Point mutations in a minibinder against trans-aconitate 2-methyltransferase

The target was trans-aconitate 2-methyltransferase from Stieleria varia.

Target sequence: MPEEAFWETLFDVDEIVDAFGWTGTDEPRDRHAIEFGCGYGSFTAALKDVFRGRLDCFELEPEMICRTKARIPEGCSTVHFHALDFLAEPWPSESRGAEVAILFHMLHLDDPLSLLRRVSEHLAPGGTLAVLHWRSDRETPRGPAMNTRPTLADLEHWADELNARSLTTLNLTRSPHHFAASIELP

Starting minibinder, 66 residues: QFSEEELADFYARRMGVSEEAARAAARGDMSKEELRRARGAYYPGNLTPEESEMLLQIIKLAEANQ

Structure prediction before any mutation:
């Protein structure tokens, strides 16, 4: 099985998007999100349909941007790709004020809190950190080493450090290798 | 935790480079461009846990050498 095809068998994109509550609104306002790392673009096509105002995608690898663009209809004006290292480089000013930060499969970092503080300052007030990651409490067929994965205790600590209004874990049944959580910022 | 030989074998397979380049990478001898590609392979979180650990070890060695 090709690597990308196998990767996409490990989670259910529709379940994950529904779990965050994004698809249940007929909200007329066009929302803005930042996707931190687009990878193969597994989520990007679904996210563009939810965040119709603007979706900024930060991705280190230009080749992954090219693969992701191939999944997006020609002429889509609301998805913006930025080839950058979001751990080391300035972020585009036009992405400032986003309402949601999409932090999927990426919090296995040396210092996640430092990134999250930076994200918190960049989002609009009352913004959301949407977290998805490989479970830290069991083996998974893919993912980083168990000890590098964010835990619920980590999320609780980070939410406290960010003065979050809430931290909510989300139920995933069709994506058994993953956990999802939403952190609402002040 | 992984030997240099184990790291080199993994890196050659995963990154598609020559055995000579893989042995260099296993010692942390990488250009900035090579290190960027290694990070790009690591951060999506789509490798097996063992592969992720090996690649992270290589990345940390390279970062220490920069």

None of these binders was made or assayed, so every structure and outcome here is a computed prediction.

The first candidate was S52->M, and with it the binder's engagement with the target was predicted to stay about the same. In the starting design, this serine in helix 4 lay against target P144 and hydrogen bonded to the backbone of target G143. Methionine kept the proline contact but had no hydroxyl for the hydrogen bond. That bond therefore looked dispensable, although contacts also shifted around binder R36 and Y43 and may have offset its loss. The starting design remained the current lead.

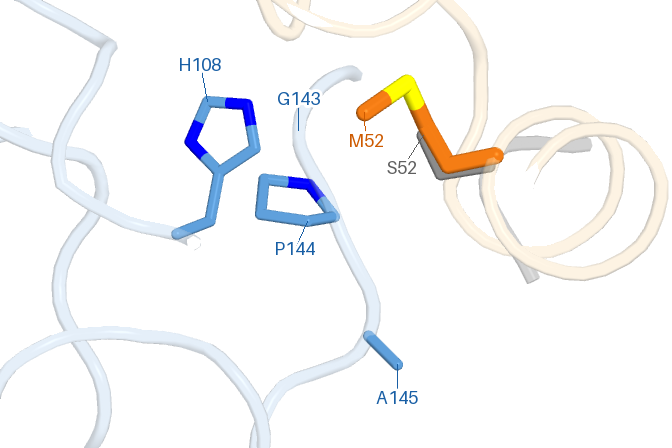
S52->M, with the old side chain in gray, the new one in orange, and target H108, G143, P144 and A145 in blue. Dashes in these pictures mark polar contacts in a single prediction; some don't hold up in repeat predictions, and the text doesn't count them.

Relative to the current lead, R36->H in helix 3 did not appreciably alter the modelled association. Arginine had formed a salt bridge with target E61, leaned on target L60 and hydrogen bonded to that leucine's backbone. The shorter, mostly neutral histidine kept only the packing against L60. Either the polar contacts were worth little, or new packing by binder R39, Y42 and Y43 made up for them. The mutation was not kept.

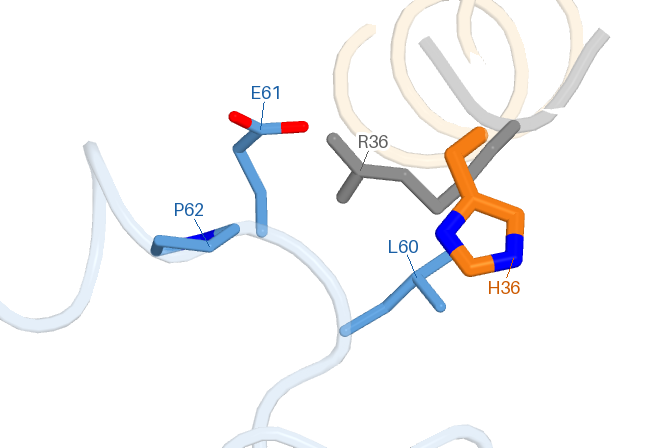
R36->H beside target L60, E61 and P62.

Carrying L56->V in helix 4, the binder formed a predicted interaction that roughly matched that of the current lead. Leucine had only grazed target T148, and the smaller valine made no lasting contact with the target. There was apparently little to lose at this fringe position, and the lead stayed as it was.

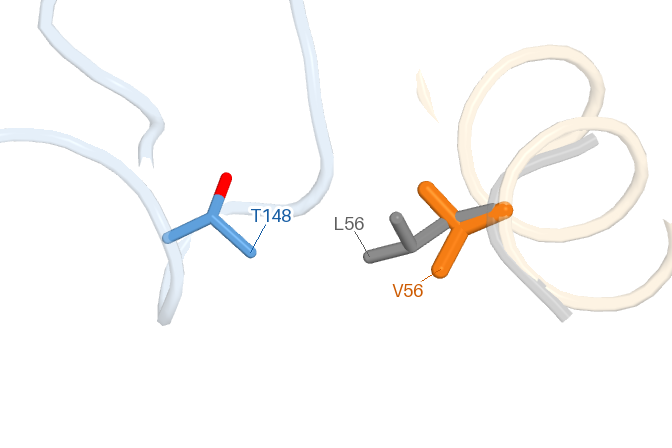
L56->V shown with target T148.

The Y42->T variant's computed affinity sank far below that of the current lead. The tyrosine, in helix 3, had rested against target H108, a pairing that suits a broad aromatic ring. With threonine, the binder could not be placed on the target with any confidence, so there were no reliable new contacts to compare. A small, beta-branched side chain plausibly could not replace the surface that the ring provided. Tyrosine stayed.

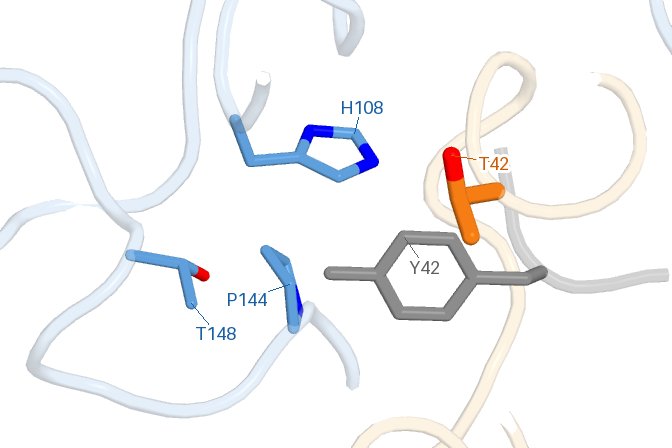
Y42->T with target H108, P144 and T148.

The Y43->L variant was a keeper, predicted to bind the target better. Both residues at this helix 3 position hydrogen bonded to target H108 through their backbone, but the side chains found different partners. Tyrosine had touched target L109, whereas leucine settled against target F86 and M106. A compact aliphatic side chain probably fitted that greasy patch better than a long ring with a polar tip. This candidate became the current lead.

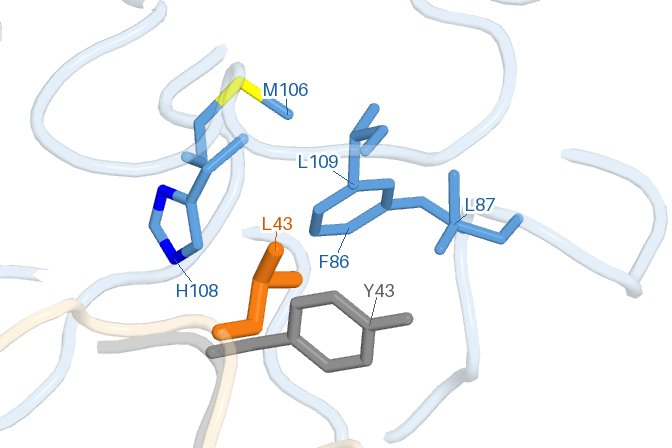
Y43->L among target F86, L87, M106, H108 and L109.

What G45->F did, basically, was sharply reduce predicted binding. The glycine sat in the loop between helices 3 and 4, where its backbone hydrogen bonded to target W134 and to the backbone of target G143. Phenylalanine reached target W7 but gave up both bonds. Its neighbours were disturbed too: binder L43 lost its contact with target F86 and its bond to H108, and binder N46 traded its backbone bond to target R142 for a side-chain one. The loop likely needed glycine's small size or unusual backbone freedom to sit close to the target. The mutation was dropped.

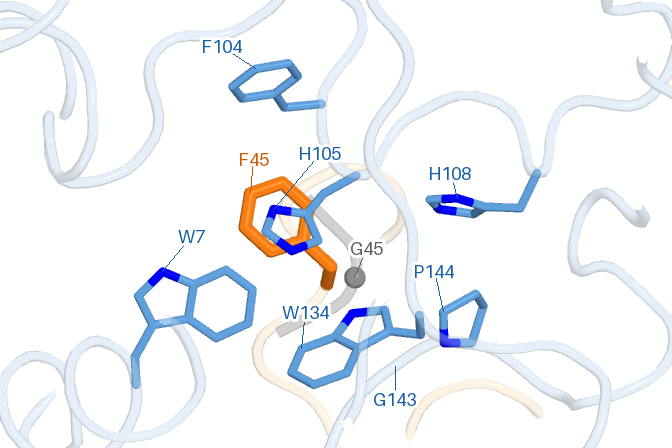
G45->F with nearby target residues including W7, H108, W134 and G143.

When the binder took on P44->I, at the end of helix 3, its predicted engagement with the target was enhanced. Proline had only brushed target W7, H105 and H108, while isoleucine made firm contact with target Y40 and M64. Elsewhere, binder R14 gained a salt bridge with target E3, though it also approached the like-charged target R142, and binder N46 bonded to the backbone of E3. In exchange, binder L43 lost its packing with target F86 and M106, and binder G45 its bond to target W134. The new hydrophobic contact seemed the likeliest benefit, and removing proline may also have let the backbone resettle. The current lead now carried Y43->L and P44->I.

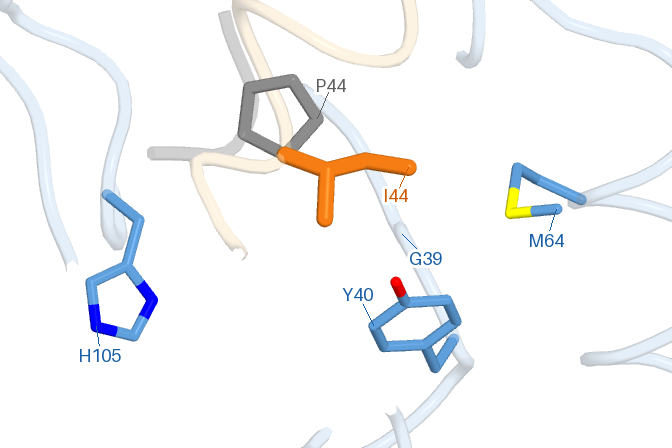
P44->I beside target G39, Y40, M64 and H105.

Compared with that lead, the charge reversal R37->E in helix 3 left the modelled association about the same. Arginine had made only glancing contact with target E61. Glutamate ended up near another negative charge, target E63, and the salt bridge from binder R14 to target E3 disappeared. Meanwhile, binder A41 and I44 picked up target M1, and binder L43 picked up H108. These changes may have cancelled out, or each may have been minor. The mutation was not carried forward.

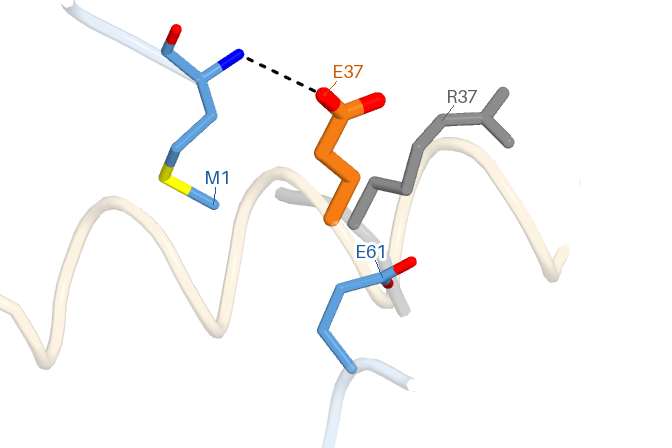
R37->E shown with target M1 and E61.

With N46->I in the loop, the binder's predicted interaction was weaker than that of the current lead. Asparagine had nestled against target W7 and Y40 while hydrogen bonding to target Y40, R142 and the backbone of E3. Isoleucine preserved the aromatic contacts and touched E3, but its only hydrogen bond ran from its backbone to R142. New contacts from binder Y42, L43 and G45 did not make up the difference. The site appeared to reward an amide that could both donate and accept hydrogen bonds, and asparagine was retained.

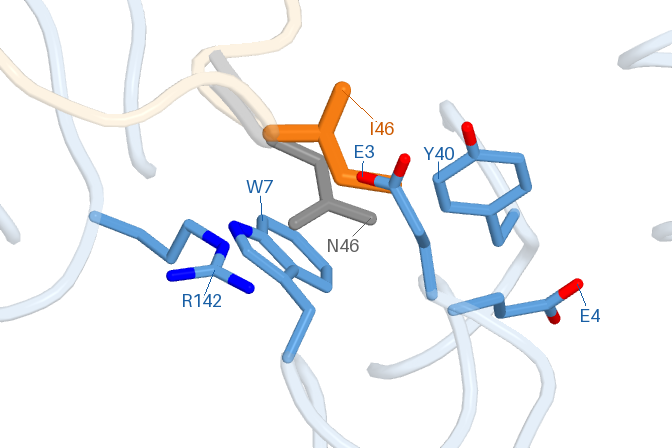
N46->I among target E3, E4, W7, Y40 and R142.

The expected affinity of the Y42->I variant fell far below the current lead's. Isoleucine maintained the backbone hydrogen bond to target H108 but lost the side-chain packing that tyrosine had made with it, and a new bond from binder G45 to target W7 was no rescue. Together with the threonine result, this suggested that the ring mattered and hydrophobicity alone was not enough. Both replacements were beta-branched, however, so strain on helix 3 could also have contributed. The lead was unchanged.

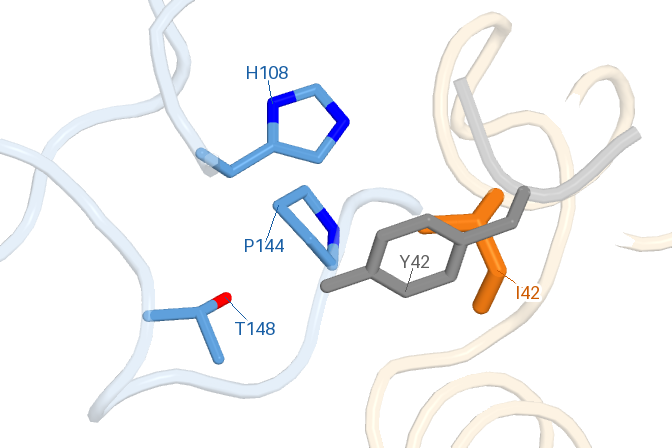
Y42->I beside target H108, P144 and T148.

The P49->Q variant came out as no real gain and no real loss in predicted binding. Proline, near the start of helix 4, had skimmed the target loop around P141 to A145. Glutamine lay against target A145 and M146 and hydrogen bonded to R149, while binder Y42 added bonds to target T148 and the backbone of A145. The richer contacts may only have repaid the cost of ordering a flexible polar side chain and stripping its water. Proline stayed in the lead.

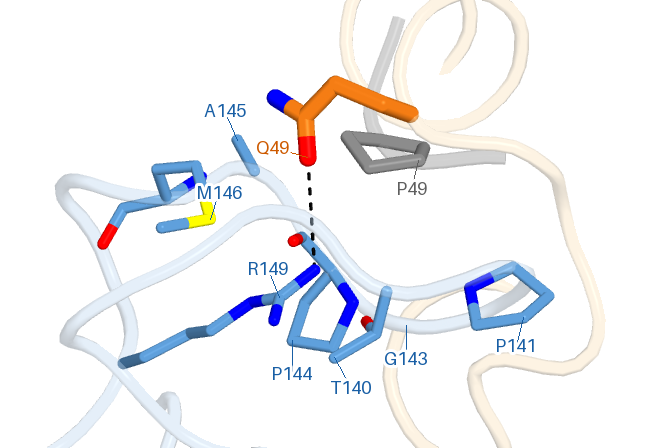
P49->Q with target residues including P141, P144, A145, M146 and R149.

In short, what L43->V did was cut modelled binding by a large margin. In the current lead, leucine's one steady contact was its backbone hydrogen bond to target H108. Valine kept that bond and even touched target M106, so the local contacts did not explain the drop. The salt bridge from binder R14 to target E3 was lost, but that had also happened with R37->E at no evident cost. Valine's shorter reach or poorer fit in a helix was a possible cause. Leucine was kept.

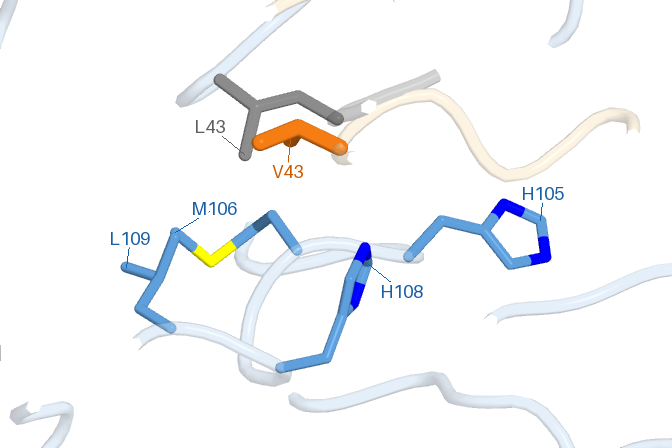
L43->V among target H105, M106, H108 and L109.

Once the binder took on G40->M in helix 3, its engagement with the target was expected to be impaired. Glycine had scarcely met target L60, whereas methionine spread over target L60, D85 and F86, and binder R37 and L43 gained contacts as well. However, binder R36 lost its hold on target L60 and E61, and binder I44 came away from target Y40. The added bulk may have shifted the helix, winning packing in one place at the expense of the fit further along. The mutation was discarded.

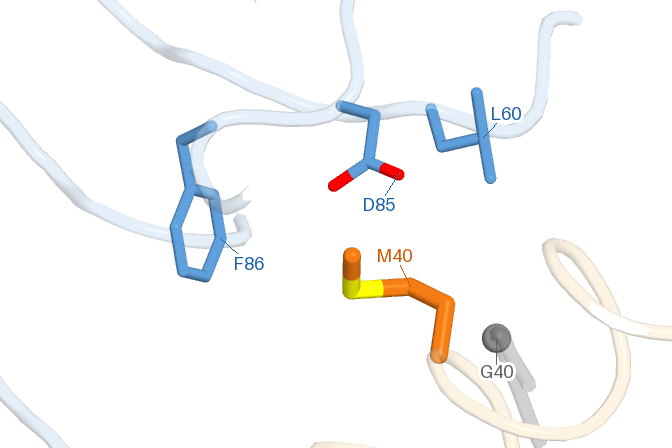
G40->M beside target L60, D85 and F86.

Relative to the current lead, L47->Q in the loop strengthened the predicted association. The contacts gave no clear reason, since both residues made the same backbone-to-backbone hydrogen bond with target G143 and neither side chain had a steady partner. Binder R14 even lost its salt bridge with target E3, and binder S52 its bond to G143. Perhaps a polar side chain simply suited a position with no target surface to cover. L47->Q joined Y43->L and P44->I in the new current lead.

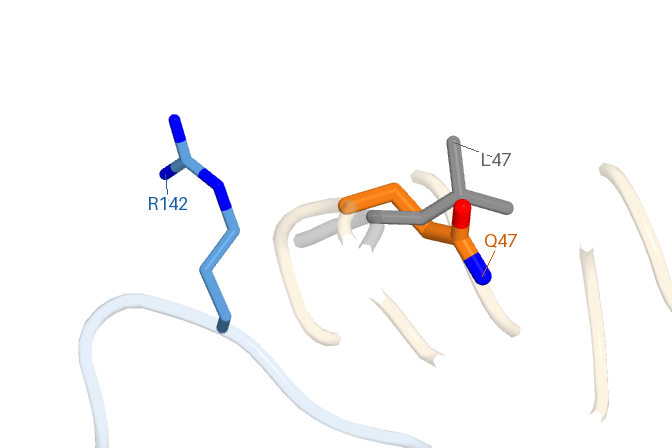
L47->Q shown with target R142.

Carrying R36->M, the binder formed a computed interaction about equal to that of the new lead. Arginine had lain along target L60 and P62 and paired with E61. Methionine touched all three without forming a salt bridge. Its unbranched chain could plausibly stand in for the nonpolar stem of arginine, which again suggested that the charge contributed little. The lead did not change.

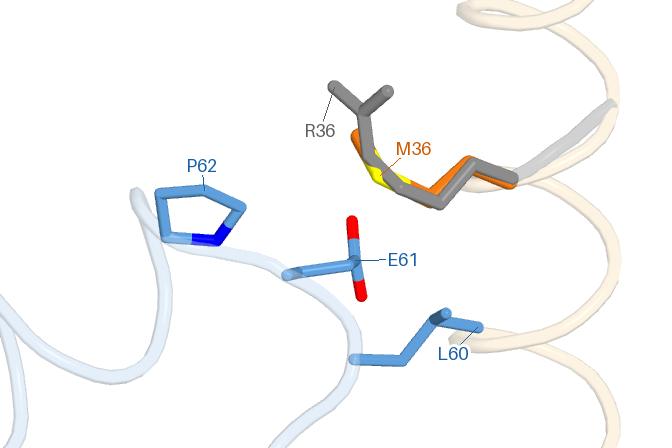
R36->M with target L60, E61 and P62.

The R36->T variant's predicted affinity stayed roughly level with the current lead's. Threonine reached only target L60, giving up both the P62 contact and the E61 salt bridge. Histidine, methionine and threonine had now all been tolerated here, and contact with L60 was the one interaction they all shared with arginine. This mutation was not adopted either.

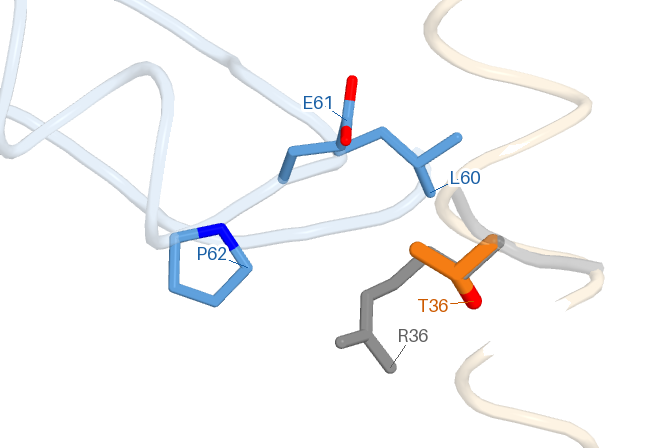
R36->T alongside target L60, E61 and P62.

The N46->K variant was one to drop, predicted to bind the target far worse. Like isoleucine, lysine stayed against target W7 and Y40 and bonded to R142 through its backbone, but it lacked asparagine's side-chain hydrogen bonds. In addition, binder I44 lost target Y40, and binder R39 lost both its contact with target L60 and its salt bridge with D85. A long, positive side chain near target R142 may have added crowding and repulsion, which would account for a larger penalty than isoleucine's.

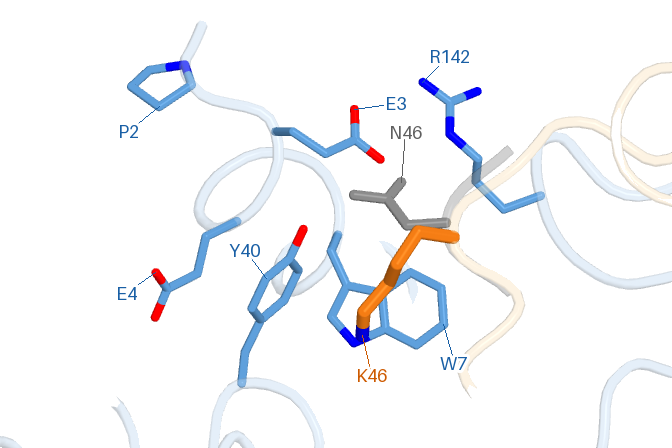
N46->K among target P2, E3, E4, W7, Y40 and R142.

The best design overall carried Y43->L, P44->I and L47->Q, and it was predicted to bind far better than the starting design, with a confidently modelled interface.

Final sequence: QFSEEELADFYARRMGVSEEAARAAARGDMSKEELRRARGAYLIGNQTPEESEMLLQIIKLAEANQ

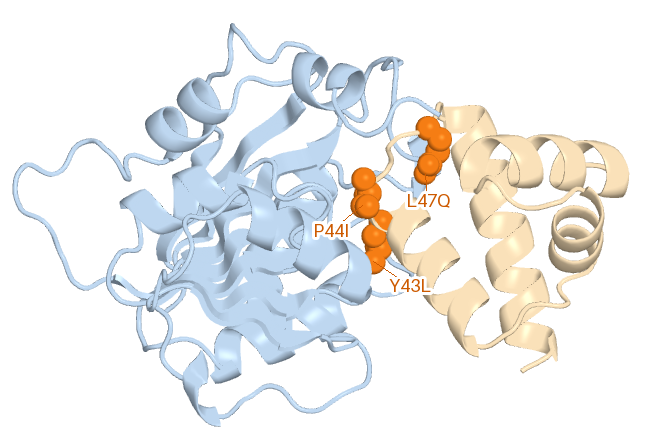
The whole final complex, with the target in pale blue, the binder in pale orange, and the side chains that differ from the start as orange spheres.

Taken together, the predictions favored an interface built on binder positions 42 to 47, where helix 3 runs into the loop. They favored tyrosine at 42 against target H108, leucine at 43 near target M106, and a hydrophobic isoleucine at 44 against target Y40 and M64. In the loop, they preferred glycine at 45 for a close backbone approach to target G143, and asparagine at 46 for hydrogen bonds to target E3, Y40 and R142. At 47, polar glutamine was preferred to leucine, although only the backbone engaged the target.

The changes to avoid, by the same predictions, were beta-branched replacements at binder positions 42 and 43, bulky residues in place of the glycines at 40 and 45, and a hydrophobic or positively charged side chain at 46. Binder positions 36, 37, 49, 52 and 56 tolerated what was tried without improving, and the salt bridges from binder R39 to target D85 and from binder K60 to target D110 were never probed directly. Overall, the predictions favored a close fit of the central helix end and loop over extra contacts around the rim.